Reading the interface between a nanobody and aldoketomutase

The target is aldoketomutase, an enzyme from Bacillota bacteria.

Target sequence: MKFDHFNFNVLDLEKSLAFYKEALGLEPVRRKEGDGFTLVYLGDGTGGFALELTWMHGRTEKYDLGEGEFHLALTTADIEAAHKKHEQMGCICFENPAMGIYFIEDPDGYWIEIVPQR

The binder is a 126-residue nanobody, numbered sequentially along its chain rather than by an antibody scheme.

Starting sequence: QVQLVESGGGLVQAGGSLRLSCAVSGRISKRLVVGWFRQAPGKEREFVATILLFPGMPLYADSVKGRFTISRDTAKNMVFLQMNSLKIEDTALYYCAVQDSKRVKLTEDEEEYAYWGQGTQVTVSS

Co-folded model of the target and the binder:
């Protein structure tokens, strides 16, 4: 078995696409239109695991993320540069200086951990 | 606004155990960081432990690592400090504190904590 993708349901597809491109450099690699929904798969340039965004047309209620005890993690070669960018964007939601990591929050409230590469 | 009520303090012999509770009420967010601080007579207040309630990430002062455990019950909005292997130098007034911000930090810096409880006394006797 291999990891293929993880999904976030989003209220505003264009806002989320702009966020993921600016914050994480993730770009669309596949798009699928269905009856009442749109799927966009975001890649990191490796051709592997993708973040799937599901936009349900016409939904206006925010998604209930429960206790939020889940997150997506990405590594970066330059965590100081990433932190400066995310600071300017105002998307940082949690910092753990002792572990050298922090989290950003996407437009729908999904938590994303930023981890330094080894 | 957030309100904090500590409980569970008392007198205990050295080597013993005690469990402190902090009840957090008011507007609760997923970004809630709740910390424990202590102040011995004639000393400055010092950090003990802190936890991000979701997903439950803790940070401890070196002086209490391995002896104290911070935990949470998210359904009840409670934070606990389990204190084992108590020493005379653990005698202090113990405060619960919370960060009230859209951006929080797992930190020992008391300036980051906006709301404070009244404190609960822990006295360790030989």
């Amino acid at each position: 078995m291999k990891f293929d993708h993880f999904n976030f349901n989003v209220l505003d597809l264009e806002k989320s696409l702009a966020f993921y491109k600016e914050a994480l450099g993730l770009e669309p690699v596949r798009r699928k239109e269905g009856d009442g929904f749109t799927l966009v798969y975001l890649g990191d340039g490796t051709g592997g695991f993708a973040l799937e965004l599901t936009w349900m047309h016409g939904r206006t209620e925010k998604y209930d993320l429960g206790e939020g005890e889940f997150h997506l993690a990405l590594t970066t070669a330059d965590i100081e540069a990433a932190h400066k960018k995310h600071e300017q964007m105002g998307c940082i939601c949690f910092e753990n200086p002792a572990m050298g990591i922090y989290f950003i929050e996407d437009p729908d409230g999904y938590w994303i951990e930023i981890v330094p590469q080894r | 606004q957030v309100q904090l009520v500590e409980s569970g303090g008392g007198l205990v012999q050295a080597g013993g155990s005690l469990r402190l509770s902090c009840a957090v009420s008011g507007r609760i967010s997923k970004r809630l960081v709740v910390g424990w601080f202590r102040q011995a007579p004639g000393k400055e207040r010092e950090f003990v432990a802190t936890i991000l309630l979701f997903p439950g990430m803790p940070l401890y002062a070196d002086s209490v690592k391995g002896r104290f455990t911070i935990s949470r019950d998210t359904a009840k909005n409670m934070v606990f400090l389990q204190m084992n292997s108590l020493k005379i130098e653990d005698t202090a007034l113990y405060y619960c504190a919370v960060q009230d911000s859209k951006r929080v930090k797992l930190t020992e810096d008391e300036e980051e904590y906006a709301y404070w409880g009244q404190g609960t006394q822990v006295t360790v006797s030989s």

The target's site includes an acidic loop around Glu67 and Glu69, a strand running from Cys93 to Asn96, and the nearby aromatic Trp111. At the start, the binder's CDR3 loop pairs with that strand, while CDR1 and CDR2 reach the acidic loop. All structures and binding outcomes here are predicted, and none is measured. Each step alters the baseline, the best design so far, and a change carries forward only if its step improves on that design.

What happens with Phe54Val/Lys105Val, in CDR2 and CDR3? Computed binding goes up, and the pair enters the baseline. Position 54 shifts from target Glu67 to Gly68 while staying against Glu69, and valine at 105 rests on target Glu95 and Pro97 as lysine did. Binder Arg31 loses its salt bridge to target Glu105. Compact side chains seem sufficient, though neither change can take the credit alone.

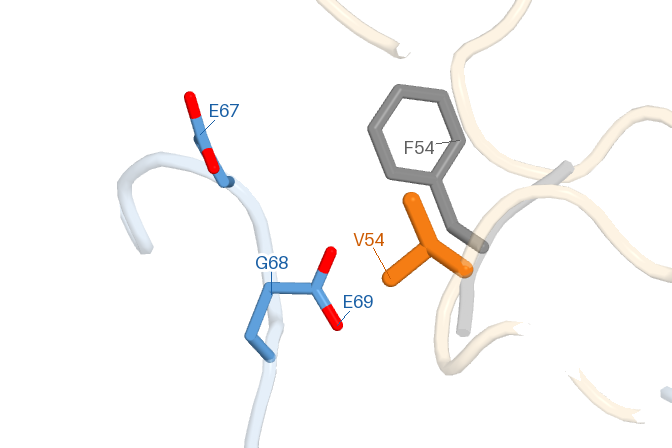
Phe54Val beside target Glu67, Gly68 and Glu69, with the old side chain gray, the new one orange and target residues blue. Only one of the repeated predictions is pictured each time, with dashes for its possible hydrogen bonds; the text counts only contacts that most of the models share.

How does Lys30Arg in CDR1 fare? It is predicted to be harmless but no gain, so lysine stays. Lysine lies against target Glu67 and hydrogen-bonds to the Gly66 backbone, whereas arginine only grazes Leu65, Gly109 and Trp111. Losing those contacts at no evident cost suggests they contribute little.

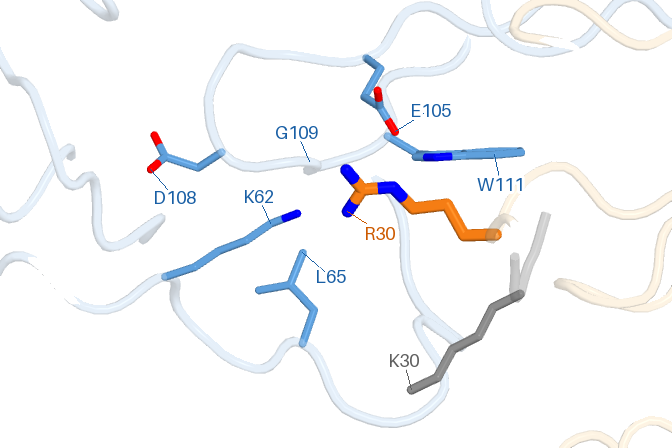
Lys30Arg near target Leu65, Gly109 and Trp111, with the old binder laid onto the new pose.

What of Pro55Gln/Leu106His, in CDR2 and CDR3? The pair is predicted to be severely damaging, leaving no reliable model of the complex. The proline only brushes target Glu69 and His71, but the leucine packs against Phe94 and Asn96 and shares a backbone hydrogen bond with Glu95. Polar histidine may suit that spot poorly, although glutamine could also be responsible.

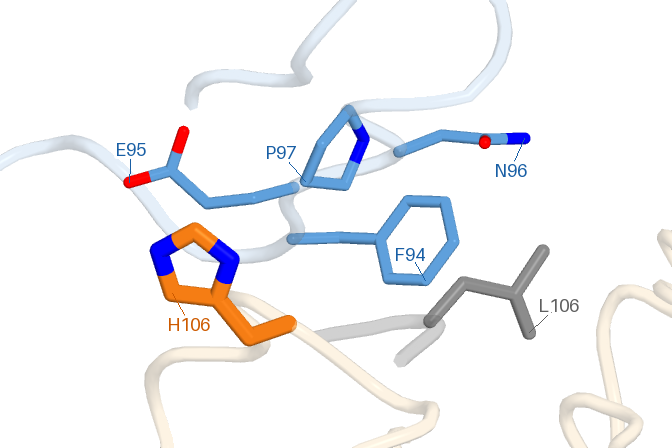
Leu106His beside target Phe94 through Pro97, with the variant laid onto the earlier design's pose.

And Pro55Leu by itself? Predicted affinity is much higher, and this becomes the baseline. Where proline makes glancing contact, leucine reaches target Phe103 and Trp111, probably burying nonpolar surface against their rings. Binder Val54 now meets Trp111 too, and Arg31 regains target Glu105 and bonds to the Gly109 backbone, while binder Lys30 lets go of target Gly66.

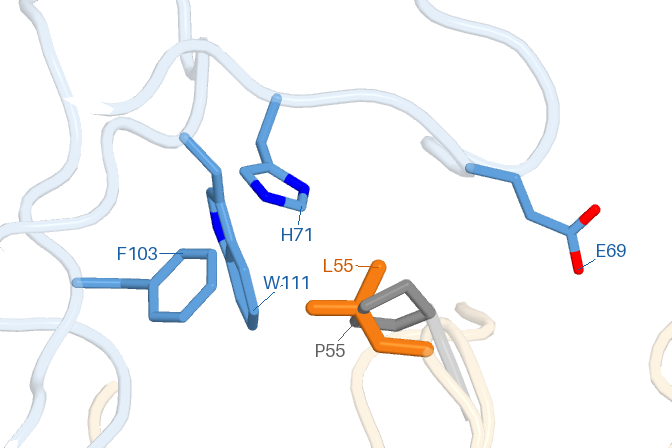
Pro55Leu among target Glu69, His71, Phe103 and Trp111.

Where does Arg31Thr/Arg103Gly/Leu106Tyr lead? Computed binding falls sharply, and no convincing pose emerges. Threonine replaces the CDR1 arginine that pairs with target Glu105. In CDR3, glycine removes salt bridges to target Glu87 and Glu95, and tyrosine brings a large ring to Phe94. Lost charge pairing and crowding are both plausible, and this step cannot separate them.

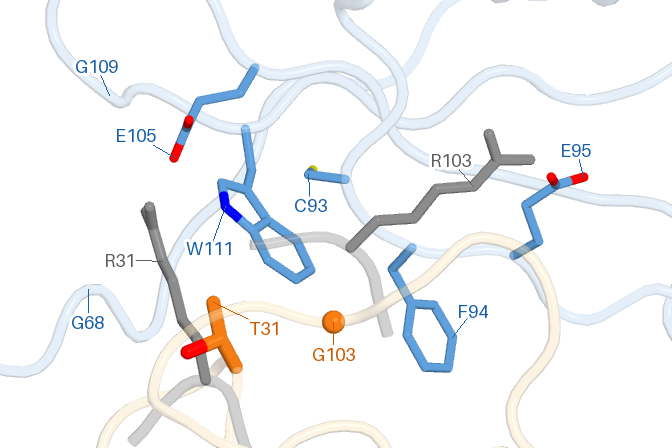
Arg31Thr and Arg103Gly, shown with target residues including Glu95, Glu105 and Trp111.

What follows from Leu52Ala/Leu59Ile in CDR2 together with Leu106Phe? The set is computed to be unfavorable. Leu52 spans target Phe94 and Trp111, but alanine reaches only Phe94. Position 59 loses a faint touch on target Ala98, while phenylalanine at 106 preserves leucine's contacts. Binder Val54 also leaves Trp111, so thinner packing on that ring may contribute, even though binder Lys30 moves onto it.

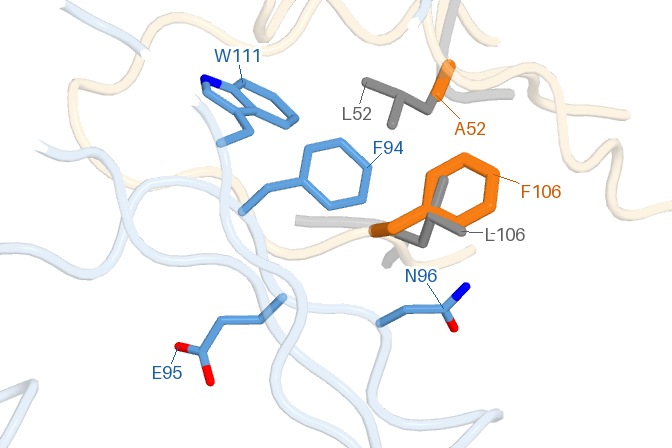
Leu106Phe and Leu52Ala with target Phe94, Glu95, Asn96 and Trp111.

How about Leu59His/Leu106Gln? This step is predicted to be very harmful. Histidine skims target Ala98 as leucine does. Glutamine keeps the Phe94 contact and the Glu95 backbone bond, and hydrogen-bonds to target Asn96 instead of packing on it. Elsewhere, binder Leu55 loses target Trp111 and binder Met57 loses target Phe103. The new hydrogen bond apparently cannot repay the lost nonpolar packing.

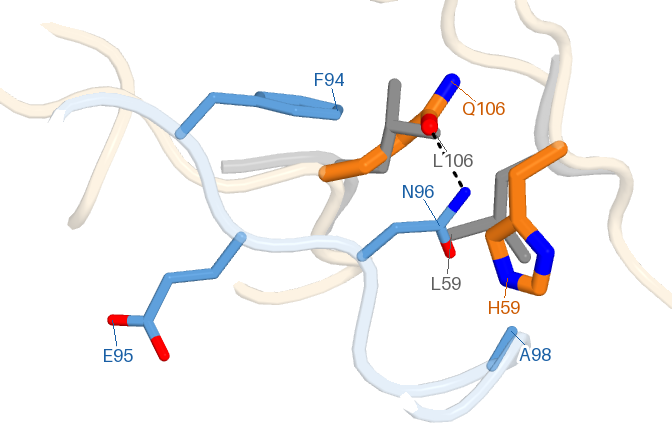
Leu106Gln and Leu59His with target Phe94, Glu95, Asn96 and Ala98.

What does Leu106Pro do alone? Predicted affinity is far lower, and the binder finds no dependable placement. Leucine's backbone pairs with target Glu95 while its side chain covers Phe94 and Asn96. Proline has no amide hydrogen to donate and constrains the backbone, so it likely disrupts both strand pairing and packing.

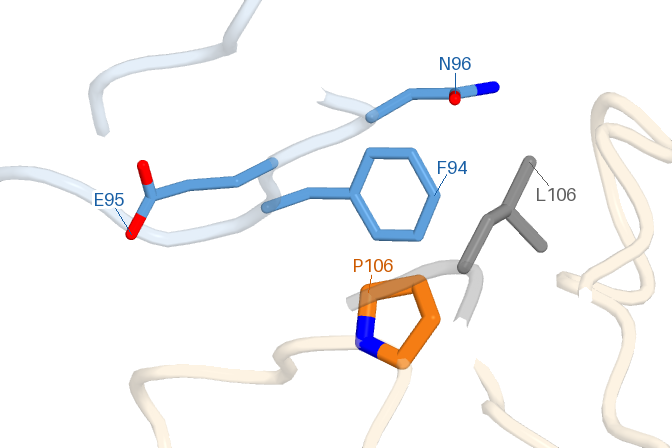
Leu106Pro next to target Phe94, Glu95 and Asn96.

How does the interface respond to Leu52Ile/Val105Leu? The pair is computed to be highly unfavorable, with no trustworthy pose. Both changes keep the nonpolar character, at 52 against target Phe94 and Trp111, and at 105 against Glu95 and Pro97. Shape may therefore matter, since isoleucine branches closer to the backbone than leucine, but either change could be the cause.

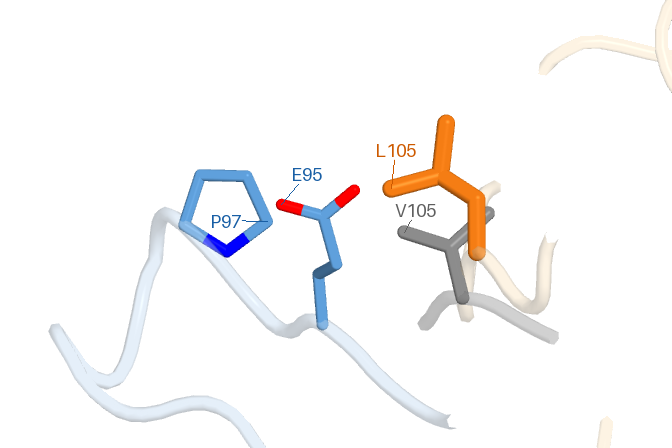
Val105Leu beside target Glu95 and Pro97.

What comes of Lys102Arg in CDR3? Computed binding goes down. Lysine hardly reaches target Cys93 and Glu105, whereas arginine forms a salt bridge with Glu105. However, binder Arg31 loses its own bridge to that glutamate, and binder Val54 leaves target Gly68 and Trp111. The new bridge seems merely to replace an existing one, at a cost in packing.

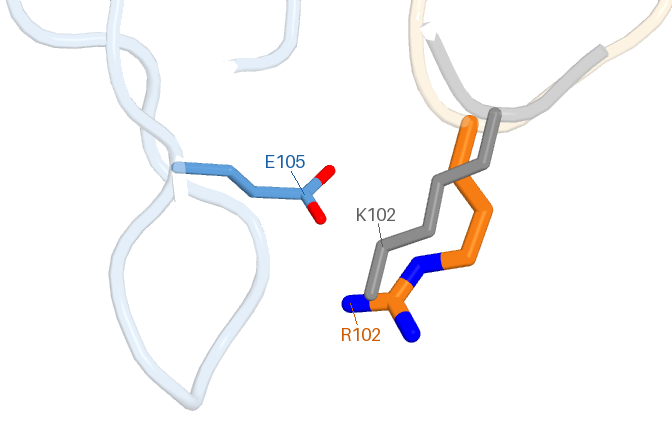
Lys102Arg with target Glu105.

And Val33Thr/Leu52Lys, in CDR1 and CDR2? They are predicted to be strongly damaging, and no credible complex forms. Val33 lightly touches target Phe94, and Leu52 sits against both Phe94 and Trp111. A hydroxyl and a positive charge would be costly to bury beside these rings, which may explain the result.

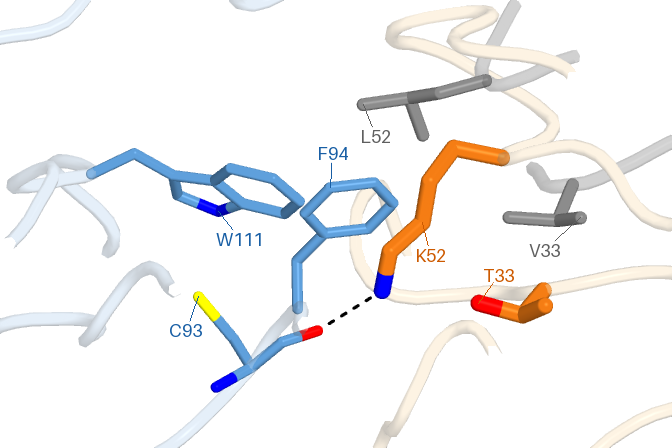
Leu52Lys and Val33Thr near target Cys93, Phe94 and Trp111.

What is the effect of Val104Thr in CDR3? It is predicted to be advantageous and joins the baseline. Threonine keeps valine's backbone hydrogen bonds to target Cys93 and Glu95 but gives up packing on Phe94. Both residues branch near the backbone, which suits a strand, but the contacts do not explain the gain.

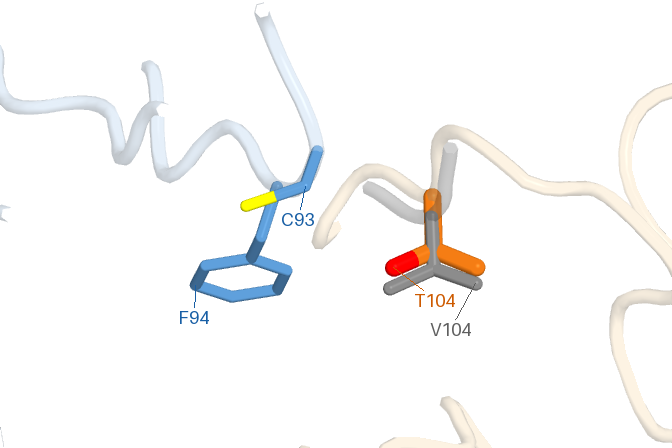
Val104Thr beside target Cys93 and Phe94.

How does Lys30Arg fare on this baseline? Predicted affinity is essentially unchanged, and lysine is kept. It now scarcely touches target Glu67, while arginine bonds to the backbones of Gly68 and Gly109 and lies against Trp111. Meanwhile binder Arg31 loses its bond to target Gly109, and binder Val54 leaves target Glu69, so gains and losses may cancel.

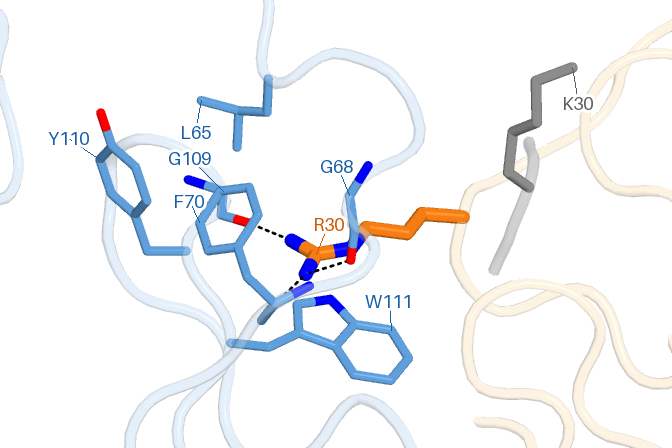
Lys30Arg near target Gly68, Gly109 and Trp111, with the old binder laid onto the new pose.

What about Leu52Asp/Lys102Thr? Computed binding drops steeply. Aspartate stays on target Phe94 but loses Trp111, while position 102 remains marginal, near target Cys93. The likelier cause is a short, negative side chain placed on aromatic surface in an already acidic site, though threonine's share is unknown.

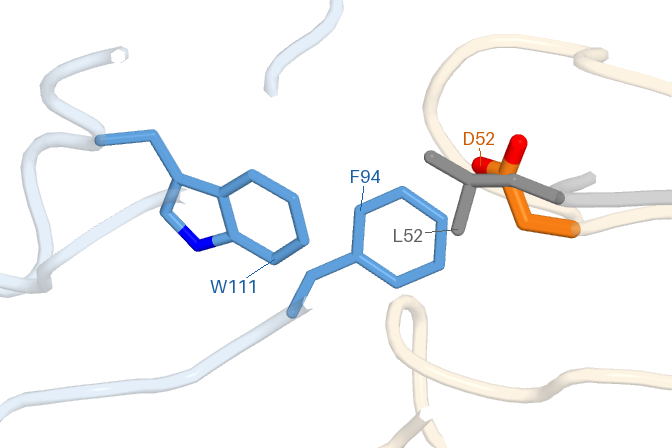
Leu52Asp against target Phe94 and Trp111.

Where does Arg31Asn/Glu108Ala/Ala114Asn take the design? The set is predicted to be helpful and becomes the baseline. Asn31 gives up the salt bridge to target Glu105, stays on Trp111 and bonds to the backbone of Cys93 instead of Gly109. Binder Lys30 takes over target Gly109 and packs against Gly68 and Trp111. CDR3 positions 108 and 114 make no lasting target contact before or after. CDR1 may fit better, but removing a negative charge near an acidic target could also help.

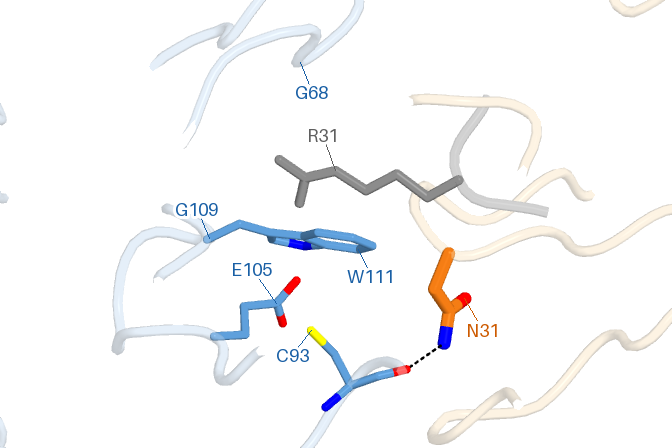
Arg31Asn among target Gly68, Cys93, Glu105, Gly109 and Trp111.

What results from Val54Phe/Leu55Lys/Thr104Val? Predicted affinity is much lower. Phenylalanine adds contact with target Glu67, and valine regains Phe94. Lysine stays on target Trp111 but trades leucine's packing on His71 and Phe103 for hydrogen bonds to the Gly68 and Phe70 backbones. Losing that packing is a plausible cause, although the other changes also undo parts of earlier successful steps.

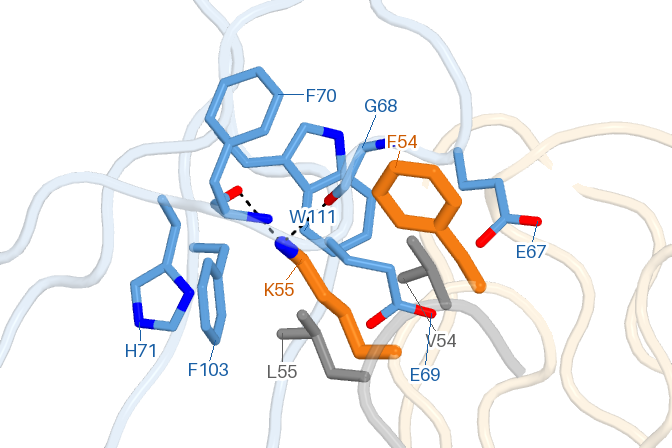
Leu55Lys and Val54Phe with target Glu67 through His71, Phe103 and Trp111.

And Leu52Trp/Lys102Phe/Thr104Tyr? The combination is computed to be very unfavorable, and its placement on the target is uncertain. Large rings replace the leucine on target Phe94 and Trp111, the lysine at the edge of Ile92 and Cys93, and the threonine paired with Cys93 and Glu95. Crowding is a reasonable guess, with no single change identifiable as the cause.

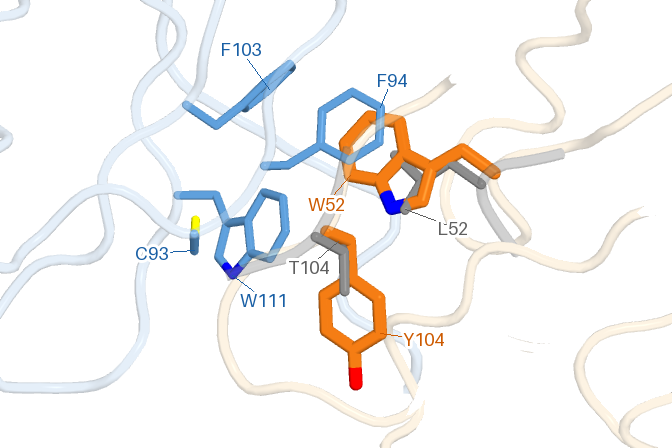
Leu52Trp and Thr104Tyr near target Cys93, Phe94, Phe103 and Trp111.

The best design carries Arg31Asn/Phe54Val/Pro55Leu/Val104Thr/Lys105Val/Glu108Ala/Ala114Asn. Its predicted binding is far better than the starting design's, and its interface is modelled with confidence.

Final sequence: QVQLVESGGGLVQAGGSLRLSCAVSGRISKNLVVGWFRQAPGKEREFVATILLVLGMPLYADSVKGRFTISRDTAKNMVFLQMNSLKIEDTALYYCAVQDSKRTVLTADEEEYNYWGQGTQVTVSS

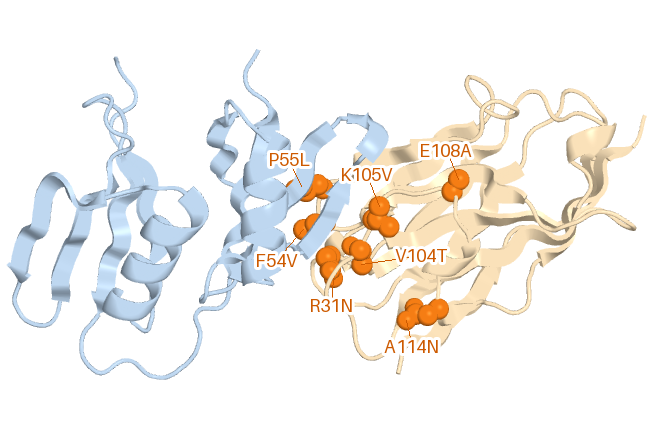
The whole final complex, with the target pale blue, the binder pale orange and side chains that differ from the start as orange spheres.

The predictions favor a binder that covers the target's aromatic residues with mid-sized nonpolar side chains. Leucine at binder position 55, against target His71, Phe103 and Trp111, gives the clearest single gain. Leucine is also preferred at 52, on target Phe94 and Trp111, although every replacement there comes with other changes. Valine suits position 54.

They also favor CDR3 pairing its backbone with target Cys93 and Glu95, using threonine at 104, valine at 105 and leucine at 106. Around this core, the best design keeps binder Arg103 bridged to target Glu87 and Glu95, and framework Arg72 bridged to target Glu69, though neither is tested alone. In CDR1, asparagine fits at 31, and lysine and arginine fare alike at 30.

The predictions argue against proline at binder position 106 and arginine at 102. Less certainly, because the changes come in groups, they disfavor charged residues at 52 and 55, polar or aromatic ones at 106, and bulky rings at 52 and 104. An added hydrogen bond or salt bridge is not expected to help when it costs packing on the target's aromatic surface.